A binder for this site on the head-tail adaptor protein from Actinomycetes has to cover nonpolar side chains while accommodating the positive charges around them. The target's N-terminal helix presents leucine, valine, alanine and glycine among lysine and arginine, and a nearby loop and strand add more basic and polar groups.

Target sequence: MKPLRLVRAGRRQAEALMLDTCRIRAVTGDTTDPDTGQVTPAYGDPVYTGKCKIQNQKAAYPGNPDAGEHQWTVTPVELHLPVTGTGSVGSGLVAEITASVDPANVGRTFRIRSGDRKTLQTALRCQVEEITG

Starting minibinder, 72 residues: SRLDEARRVFRRAARERSPELFVELNRKLIDLVEEFETDPALDRLIEDTIKTVIKVGGSPEYYERILEEALQ

Modelled complex:
């Protein structure tokens, strides 16, 4: 438990950068709009509602093994969440931005592909894919 | 004092932006938090260190790597 005081301080600083709000839900089926015939996902109750940060590019810092190495066609987007209260967040869930300092982000939705979990983590950092349709 | 020593390492690490000095600093901070339950001056140094490391690396993830190395 030696570093716990430092880890908690780091978590406070990471959370200070999370200026957006999201809700994260499982897909439970589909809903058809009776007016348009559009089929959209049906969702369960949120497993998380709270602050978040969307990061559209890899962090560049000394020793980051992921910075600048990709040639993939998928847009590299991360969703950063508090460590506290996000234990049920995992692959397959859908995150929707419900408030943001940038209004263009509100309503954007993302499927969670993976979450970075390790000892001494200051934030849960998820790899996500934007749902555009 | 040991806190003054840690502050001197902090100022040098911040000036040089040196991963090695940030690791040394965090080792000193770990030792200090083990000796003291509460000390406002220590708390301020911890916060300043974390803010500076995050600023240097552009991400709280950089601080995680510094702390992990300090614990090895």
């Amino acid at each position: 438990m030696k570093p716990l005081r430092l880890v908690r301080a780091g978590r406070r600083q990471a959370e200070a950068l999370m200026l957006d709000t999201c809700r994260i839900r499982a897909v439970t089926g589909d809903t058809t709009d009776p007016d348009t015939g559009q089929v959209t996902p049906a969702y369960g109750d949120p497993v998380y509602t709270g602050k978040c940060k969307i990061q559209n590019q890899k962090a560049a810092y000394p020793g980051n093994p992921d910075a600048g190495e990709h040639q993939w066609t998928v847009t590299p987007v991360e969703l950063h969440l508090p460590v506290t209260g996000t234990g049920s967040v995992g692959s397959g869930l859908v995150a929707e931005i419900t408030a943001s300092v940038d209004p263009a982000n509100v309503g954007r939705t993302f499927r969670i592909r993976s979450g970075d979990r390790k000892t001494l983590q200051t934030a849960l950092r998820c790899q996500v894919e934007e749902i555009t349709g | 004092s040991r806190l003054d020593e840690a502050r001197r390492v902090f100022r040098r690490a911040a000036r040089e932006r040196s991963p090695e000095l940030f690791v040394e600093l965090n080792r000193k901070l770990i030792d200090l938090v083990e000796e003291f339950e509460t000390d406002p001056a220590l708390d301020r140094l911890i916060e300043d260190t974390i803010k500076t490391v995050i600023k240097v690396g552009g991400s709280p993830e950089y601080y995680e790597r510094i702390l992990e190395e300090a614990l090895q």

All structures here are computed, and each edit's effect is inferred from the predicted interface, not measured. Every mutant is made from the baseline, the best design up to that point.

Ile30Val with Glu61Gln is predicted to be harmless, and the baseline stands. The shorter valine only grazes target Leu6, where isoleucine packs. Glutamine stays against target Arg125, leaving Tyr61 but removing a negative charge near Asp116. Small gains and losses may cancel.

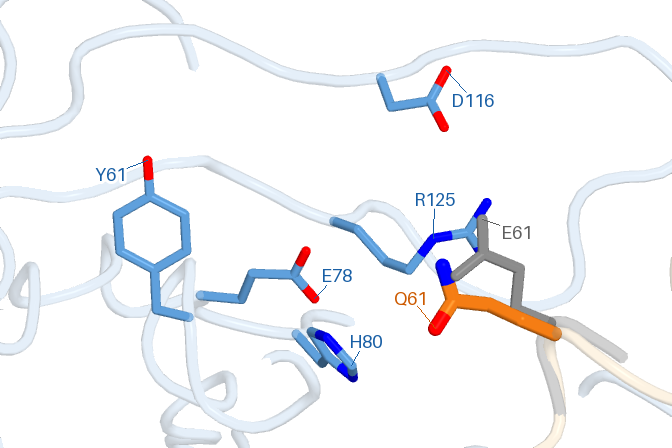
Glu61Gln near target Tyr61, Asp116 and Arg125, with the old side chain gray, the new one orange and target residues blue. In every panel, a dashed line is a polar contact in that particular model; the description keeps to bonds found in a majority of the models.

Ser59Tyr is predicted to weaken binding greatly. This loop serine rests against target Tyr61, and with tyrosine the binder has no reliable placement. The spot probably lacks room for a second aromatic ring.

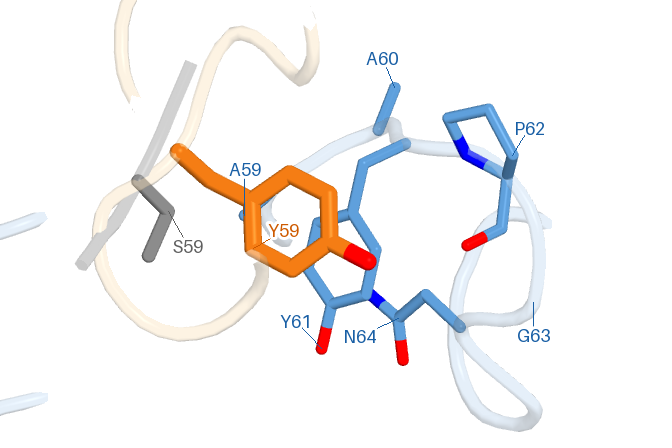
Ser59Tyr, laid onto the baseline's pose, beside target Ala60, Tyr61 and Pro62.

Glu61Ser with Leu67Trp gives a far poorer predicted binder. In the baseline's helix 4, Glu61 lies against target Tyr61 and Arg125, while Leu67 brushes Pro3, Leu6, Val7 and Leu120. The mutant's docking is uncertain. Tryptophan may crowd that nonpolar patch, though the serine could also contribute.

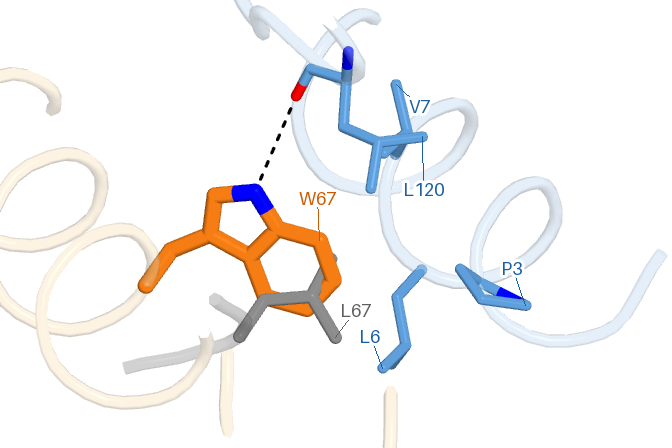
Leu67Trp among target Pro3, Leu6, Val7 and Leu120.

Leu29Tyr with Tyr63Leu is strongly disfavored by the calculation. Both original residues meet target Leu6, Leu29 closely and Tyr63 lightly, and swapping them leaves no well-defined complex. Shape around Leu6 may matter more than overall hydrophobicity.

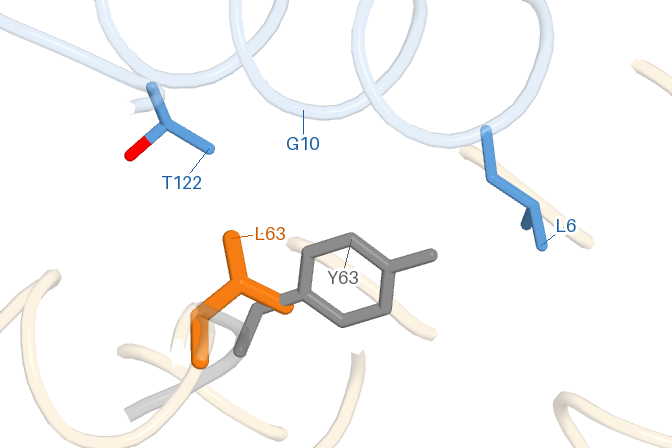
Tyr63Leu near target Leu6, Gly10 and Thr122.

Ile50His with Glu68His is expected to reduce affinity sharply. Ile50, in helix 3, covers target Ala9, Gly10 and Gln13, while Glu68 pairs with target Lys118 and touches Leu120. The mutant cannot be placed with confidence. A polar ring may suit the alanine and glycine surface poorly, but this pair does not separate the edits.

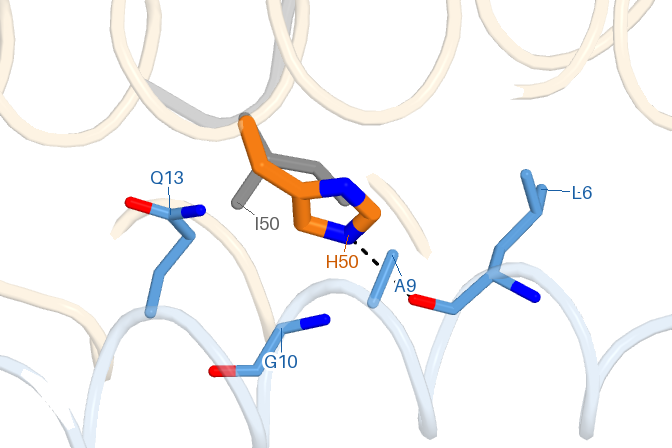
Ile50His opposite target Ala9, Gly10 and Gln13.

Glu37Pro with Asp39His is predicted to strengthen binding, and both edits enter the baseline. Binder residue 37 keeps its backbone hydrogen bond to target Arg5, and residue 39 still only skims that arginine, so the contacts do not explain the gain. Proline might stiffen the loop in a useful shape.

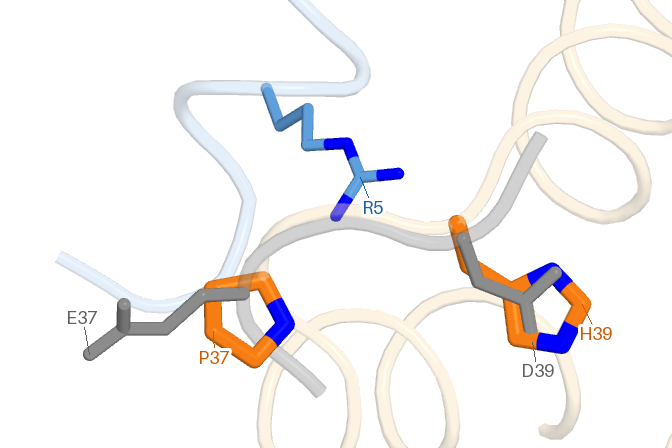
Glu37Pro and Asp39His beside target Arg5.

Asp43Asn with Glu61Trp is predicted to be very harmful. In the new baseline, Asp43 forms a salt bridge with target Arg5, and Glu61 forms one with Arg125 while hydrogen bonding to Tyr61. No dependable complex emerges for the mutant, perhaps because two charge pairs vanish as a bulky ring arrives.

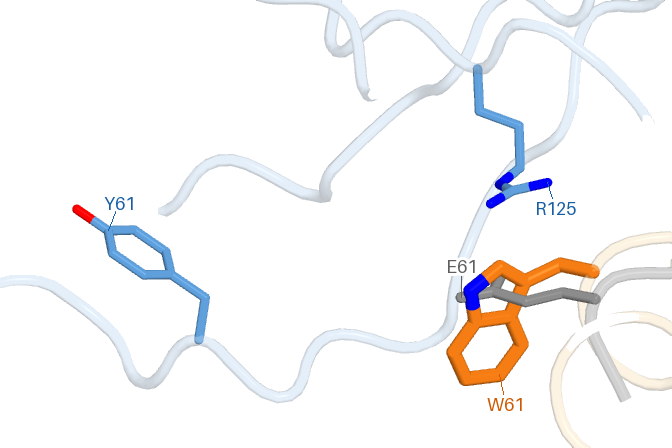
Glu61Trp near target Tyr61 and Arg125.

Val33Ala leaves predicted binding about the same and is not adopted here. Alanine, in helix 2, still lies against target Arg5 and adds a backbone hydrogen bond to it, and binder Asp31 pairs with target Lys2. Losing some packing on target Leu6 and Tyr61 may offset these gains.

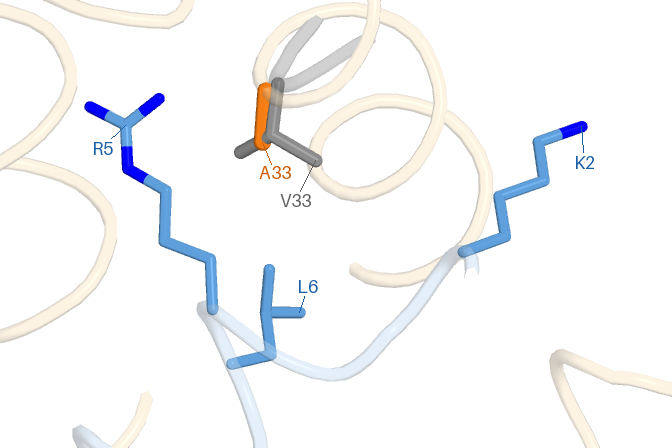
Val33Ala beside target Lys2, Arg5 and Leu6.

Glu34Trp makes a much poorer predicted binder. Glutamate lies along target Lys2 and pairs with its charge, whereas the mutant finds no convincing position. The lost salt bridge, the bulk of the indole, or both could be responsible.

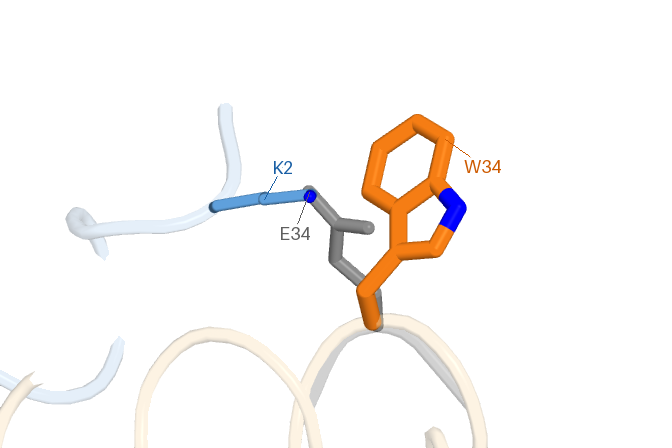
Glu34Trp beside target Lys2.

Val33Ala with Glu68His is expected to enhance affinity, and this mutant becomes the baseline. Ala33 again makes its backbone hydrogen bond to target Arg5. His68 trades the salt bridge with target Lys118 for a hydrogen bond to the backbone of Leu120, keeping the packing there. Since Val33Ala alone is neutral, histidine appears to supply the gain, at least alongside Ala33. That also points to Ile50His as the likelier problem in the earlier histidine pair.

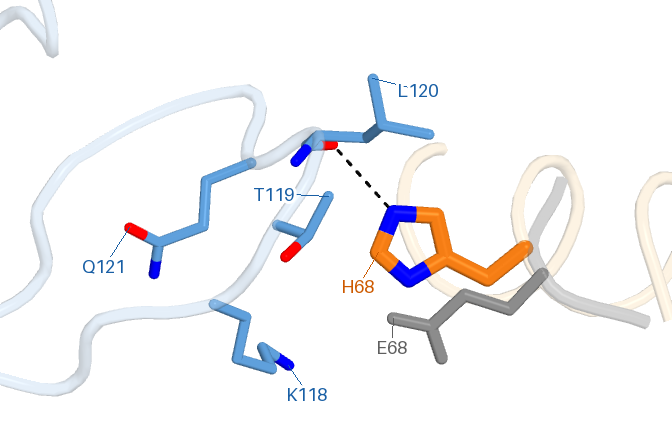
Glu68His near target Lys118 and Leu120.

Ala33Ile with Phe36Arg is predicted to weaken binding severely. Isoleucine reaches target Leu6 as well as Arg5, but both edited positions lose their backbone hydrogen bonds to Arg5. The branched side chain may hold the backbone away, and the new arginine may repel the target's.

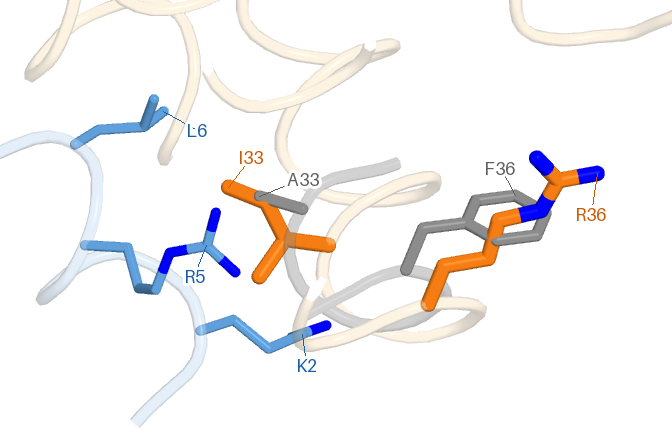
Ala33Ile and Phe36Arg around target Lys2, Arg5 and Leu6.

Glu64Lys is heavily disfavored by the calculation. This helix 4 glutamate bridges target Lys118 and Arg125 and hydrogen bonds to both the backbone and side chain of Thr122. Lysine leaves the binder without a settled position, probably because it breaks this network and puts a positive charge among others.

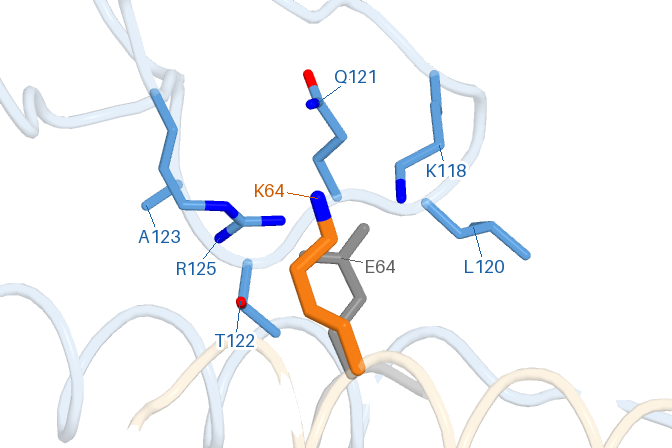
Glu64Lys, laid onto the baseline's pose, among target Lys118, Thr122 and Arg125.

With Ile50Gln and His68Trp, expected affinity falls steeply. The mutant has no trustworthy docking. Glutamine puts a polar amide where isoleucine covers target Ala9 and Gly10, and tryptophan may not reproduce histidine's bond to the Leu120 backbone. Either could account for the loss.

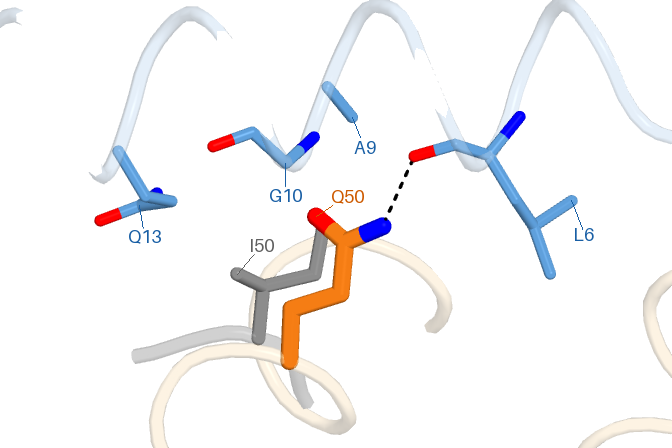
Ile50Gln opposite target Ala9, Gly10 and Gln13.

His39Glu with His68Thr is a poorer predicted binder. Residue 39 remains at the fringe of target Arg5, while threonine loses the hydrogen bond to target Leu120 and scarcely reaches it. Binder Glu64 also parts from target Lys118. The contacts suggest position 68 as the cause without isolating it.

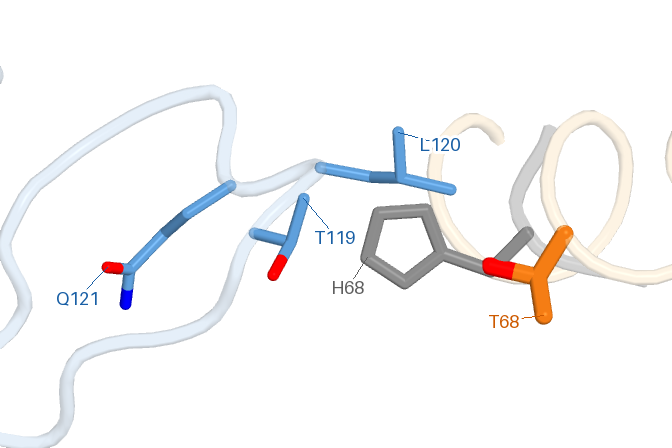
His68Thr beside target Thr119, Leu120 and Gln121.

Pro37Thr with Leu67Tyr is predicted to be highly harmful. Pro37 bonds to target Arg5 through its backbone, and Leu67 now nestles against Leu6 and Val7. The mutant's placement is unresolved. As with tryptophan, a ring at 67 may be too large, although losing proline could also loosen the loop.

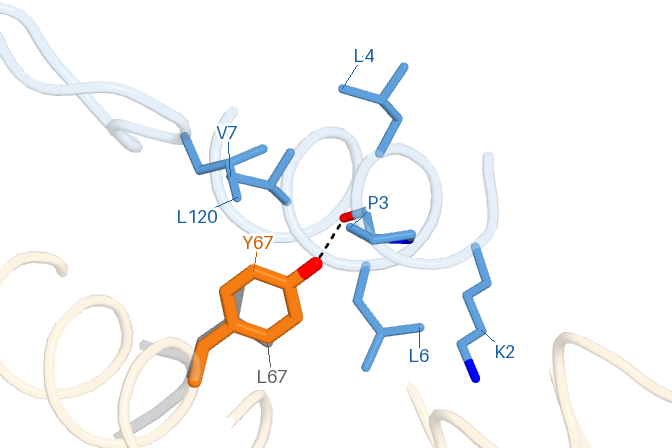
Leu67Tyr among target Pro3, Leu6, Val7 and Leu120.

Ile30Leu with Ile50Leu is expected to reduce affinity. Leu30 keeps target Leu6 but shifts from Lys2 to Pro3, and Leu50 meets the same residues as isoleucine. Binder Glu47 gains a salt bridge with target Arg12, but helix 4 loses those with Lys58, Lys118 and Arg125. Altered branching may shift how the whole binder sits.

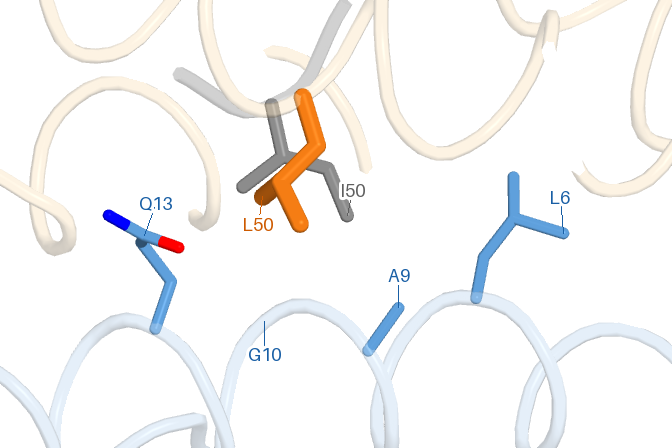
Ile50Leu opposite target Ala9, Gly10 and Gln13.

Tyr62Leu is predicted to weaken binding by a wide margin. The binder's tyrosine lies against target Tyr61 and Pro62, whereas leucine holds no lasting contact. Binder Arg65 also loses Tyr61, and binder Glu61 its salt bridge with Arg125. In this baseline, the ring seems to steady the start of helix 4.

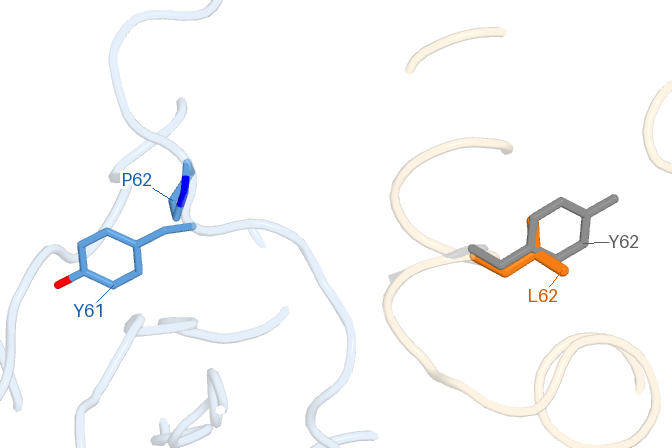
Tyr62Leu beside target Tyr61 and Pro62.

Leu29Asn with Gly57Asp is strongly disfavored by the calculation. Asn29 sits more closely against target Leu6, but Asp57 loses glycine's light contact with target Ala59, Ala60 and Tyr61, and Ala33 loses its hydrogen bond to Arg5. An amide against leucine, or a side chain where helix 3 ends, could be costly.

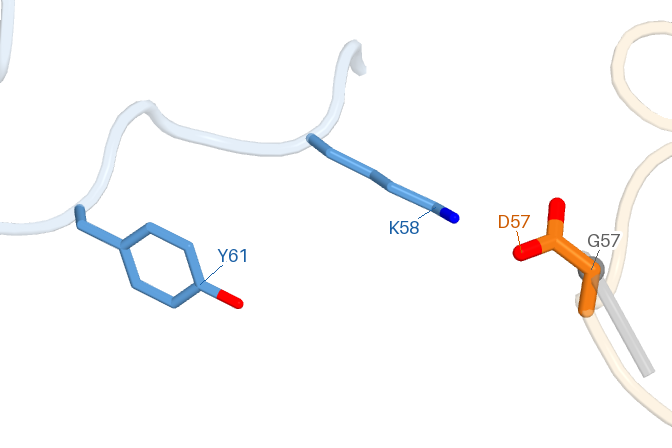
Gly57Asp near target Lys58 and Tyr61.

Ile50Ala is predicted to be helpful and joins the baseline. Alanine touches only target Ala9, but binder Asn26 and Leu29 now pack against Leu6, and Glu47 against Ala9. This comes despite losing salt bridges to target Lys58 and Lys118 and the contact of binder Tyr62 with target Tyr61. A small side chain may let the helices settle closer, which histidine, glutamine and leucine would not allow.

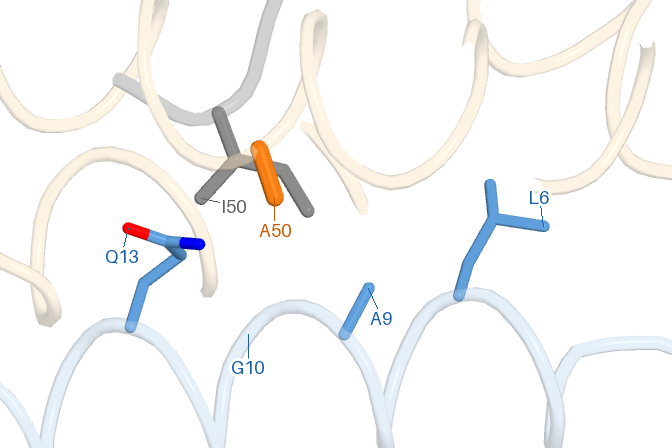
Ile50Ala opposite target Leu6, Ala9, Gly10 and Gln13.

This last mutant is the best overall, carrying Val33Ala, Glu37Pro, Asp39His, Ile50Ala and Glu68His. It is a far better predicted binder than the start, with a confidently modelled interface.

Final sequence: SRLDEARRVFRRAARERSPELFVELNRKLIDLAEEFPTHPALDRLIEDTAKTVIKVGGSPEYYERILHEALQ

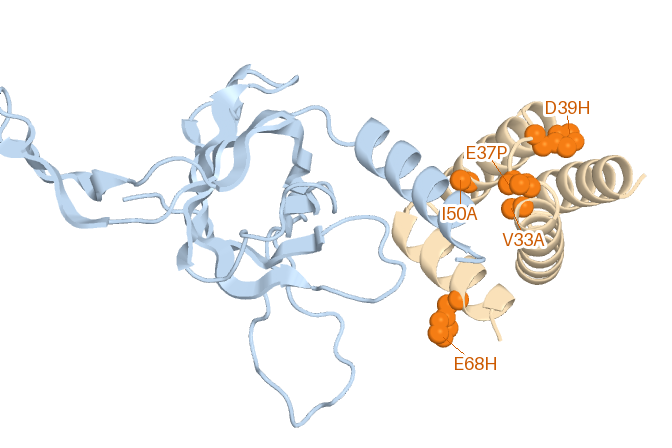
The final complex, with the target pale blue, the binder pale orange and side chains that differ from the start as orange spheres.

The predictions favor a close, largely nonpolar fit around the target's N-terminal helix. Binder Asn26, Leu29, Ile30, Ile46, Tyr63 and Leu67 surround target Leu6, with Leu71 on Pro3 and Pro60 on Ala14 and Leu17. Alanine is preferred at binder position 50, facing target Ala9, and suits position 33, whose backbone joins that of Phe36 and the carboxylate of Asp43 in holding target Arg5.

They also favor acidic side chains facing the target's basic ones: Glu64 at Thr122 and Arg125, and Glu34 at Lys2. Histidine is the preferred residue tried at binder position 68 and tyrosine at 62, although neither is a main contact in the final model, and Pro37 and His39 are supported only as a pair. The clearest things to avoid are a positive charge at 64, large rings at 34 and 59, and leucine at 62. Rings at 67, larger polar residues at 50, and isoleucine at 33 with arginine at 36 also look unfavorable, on the evidence of paired edits alone.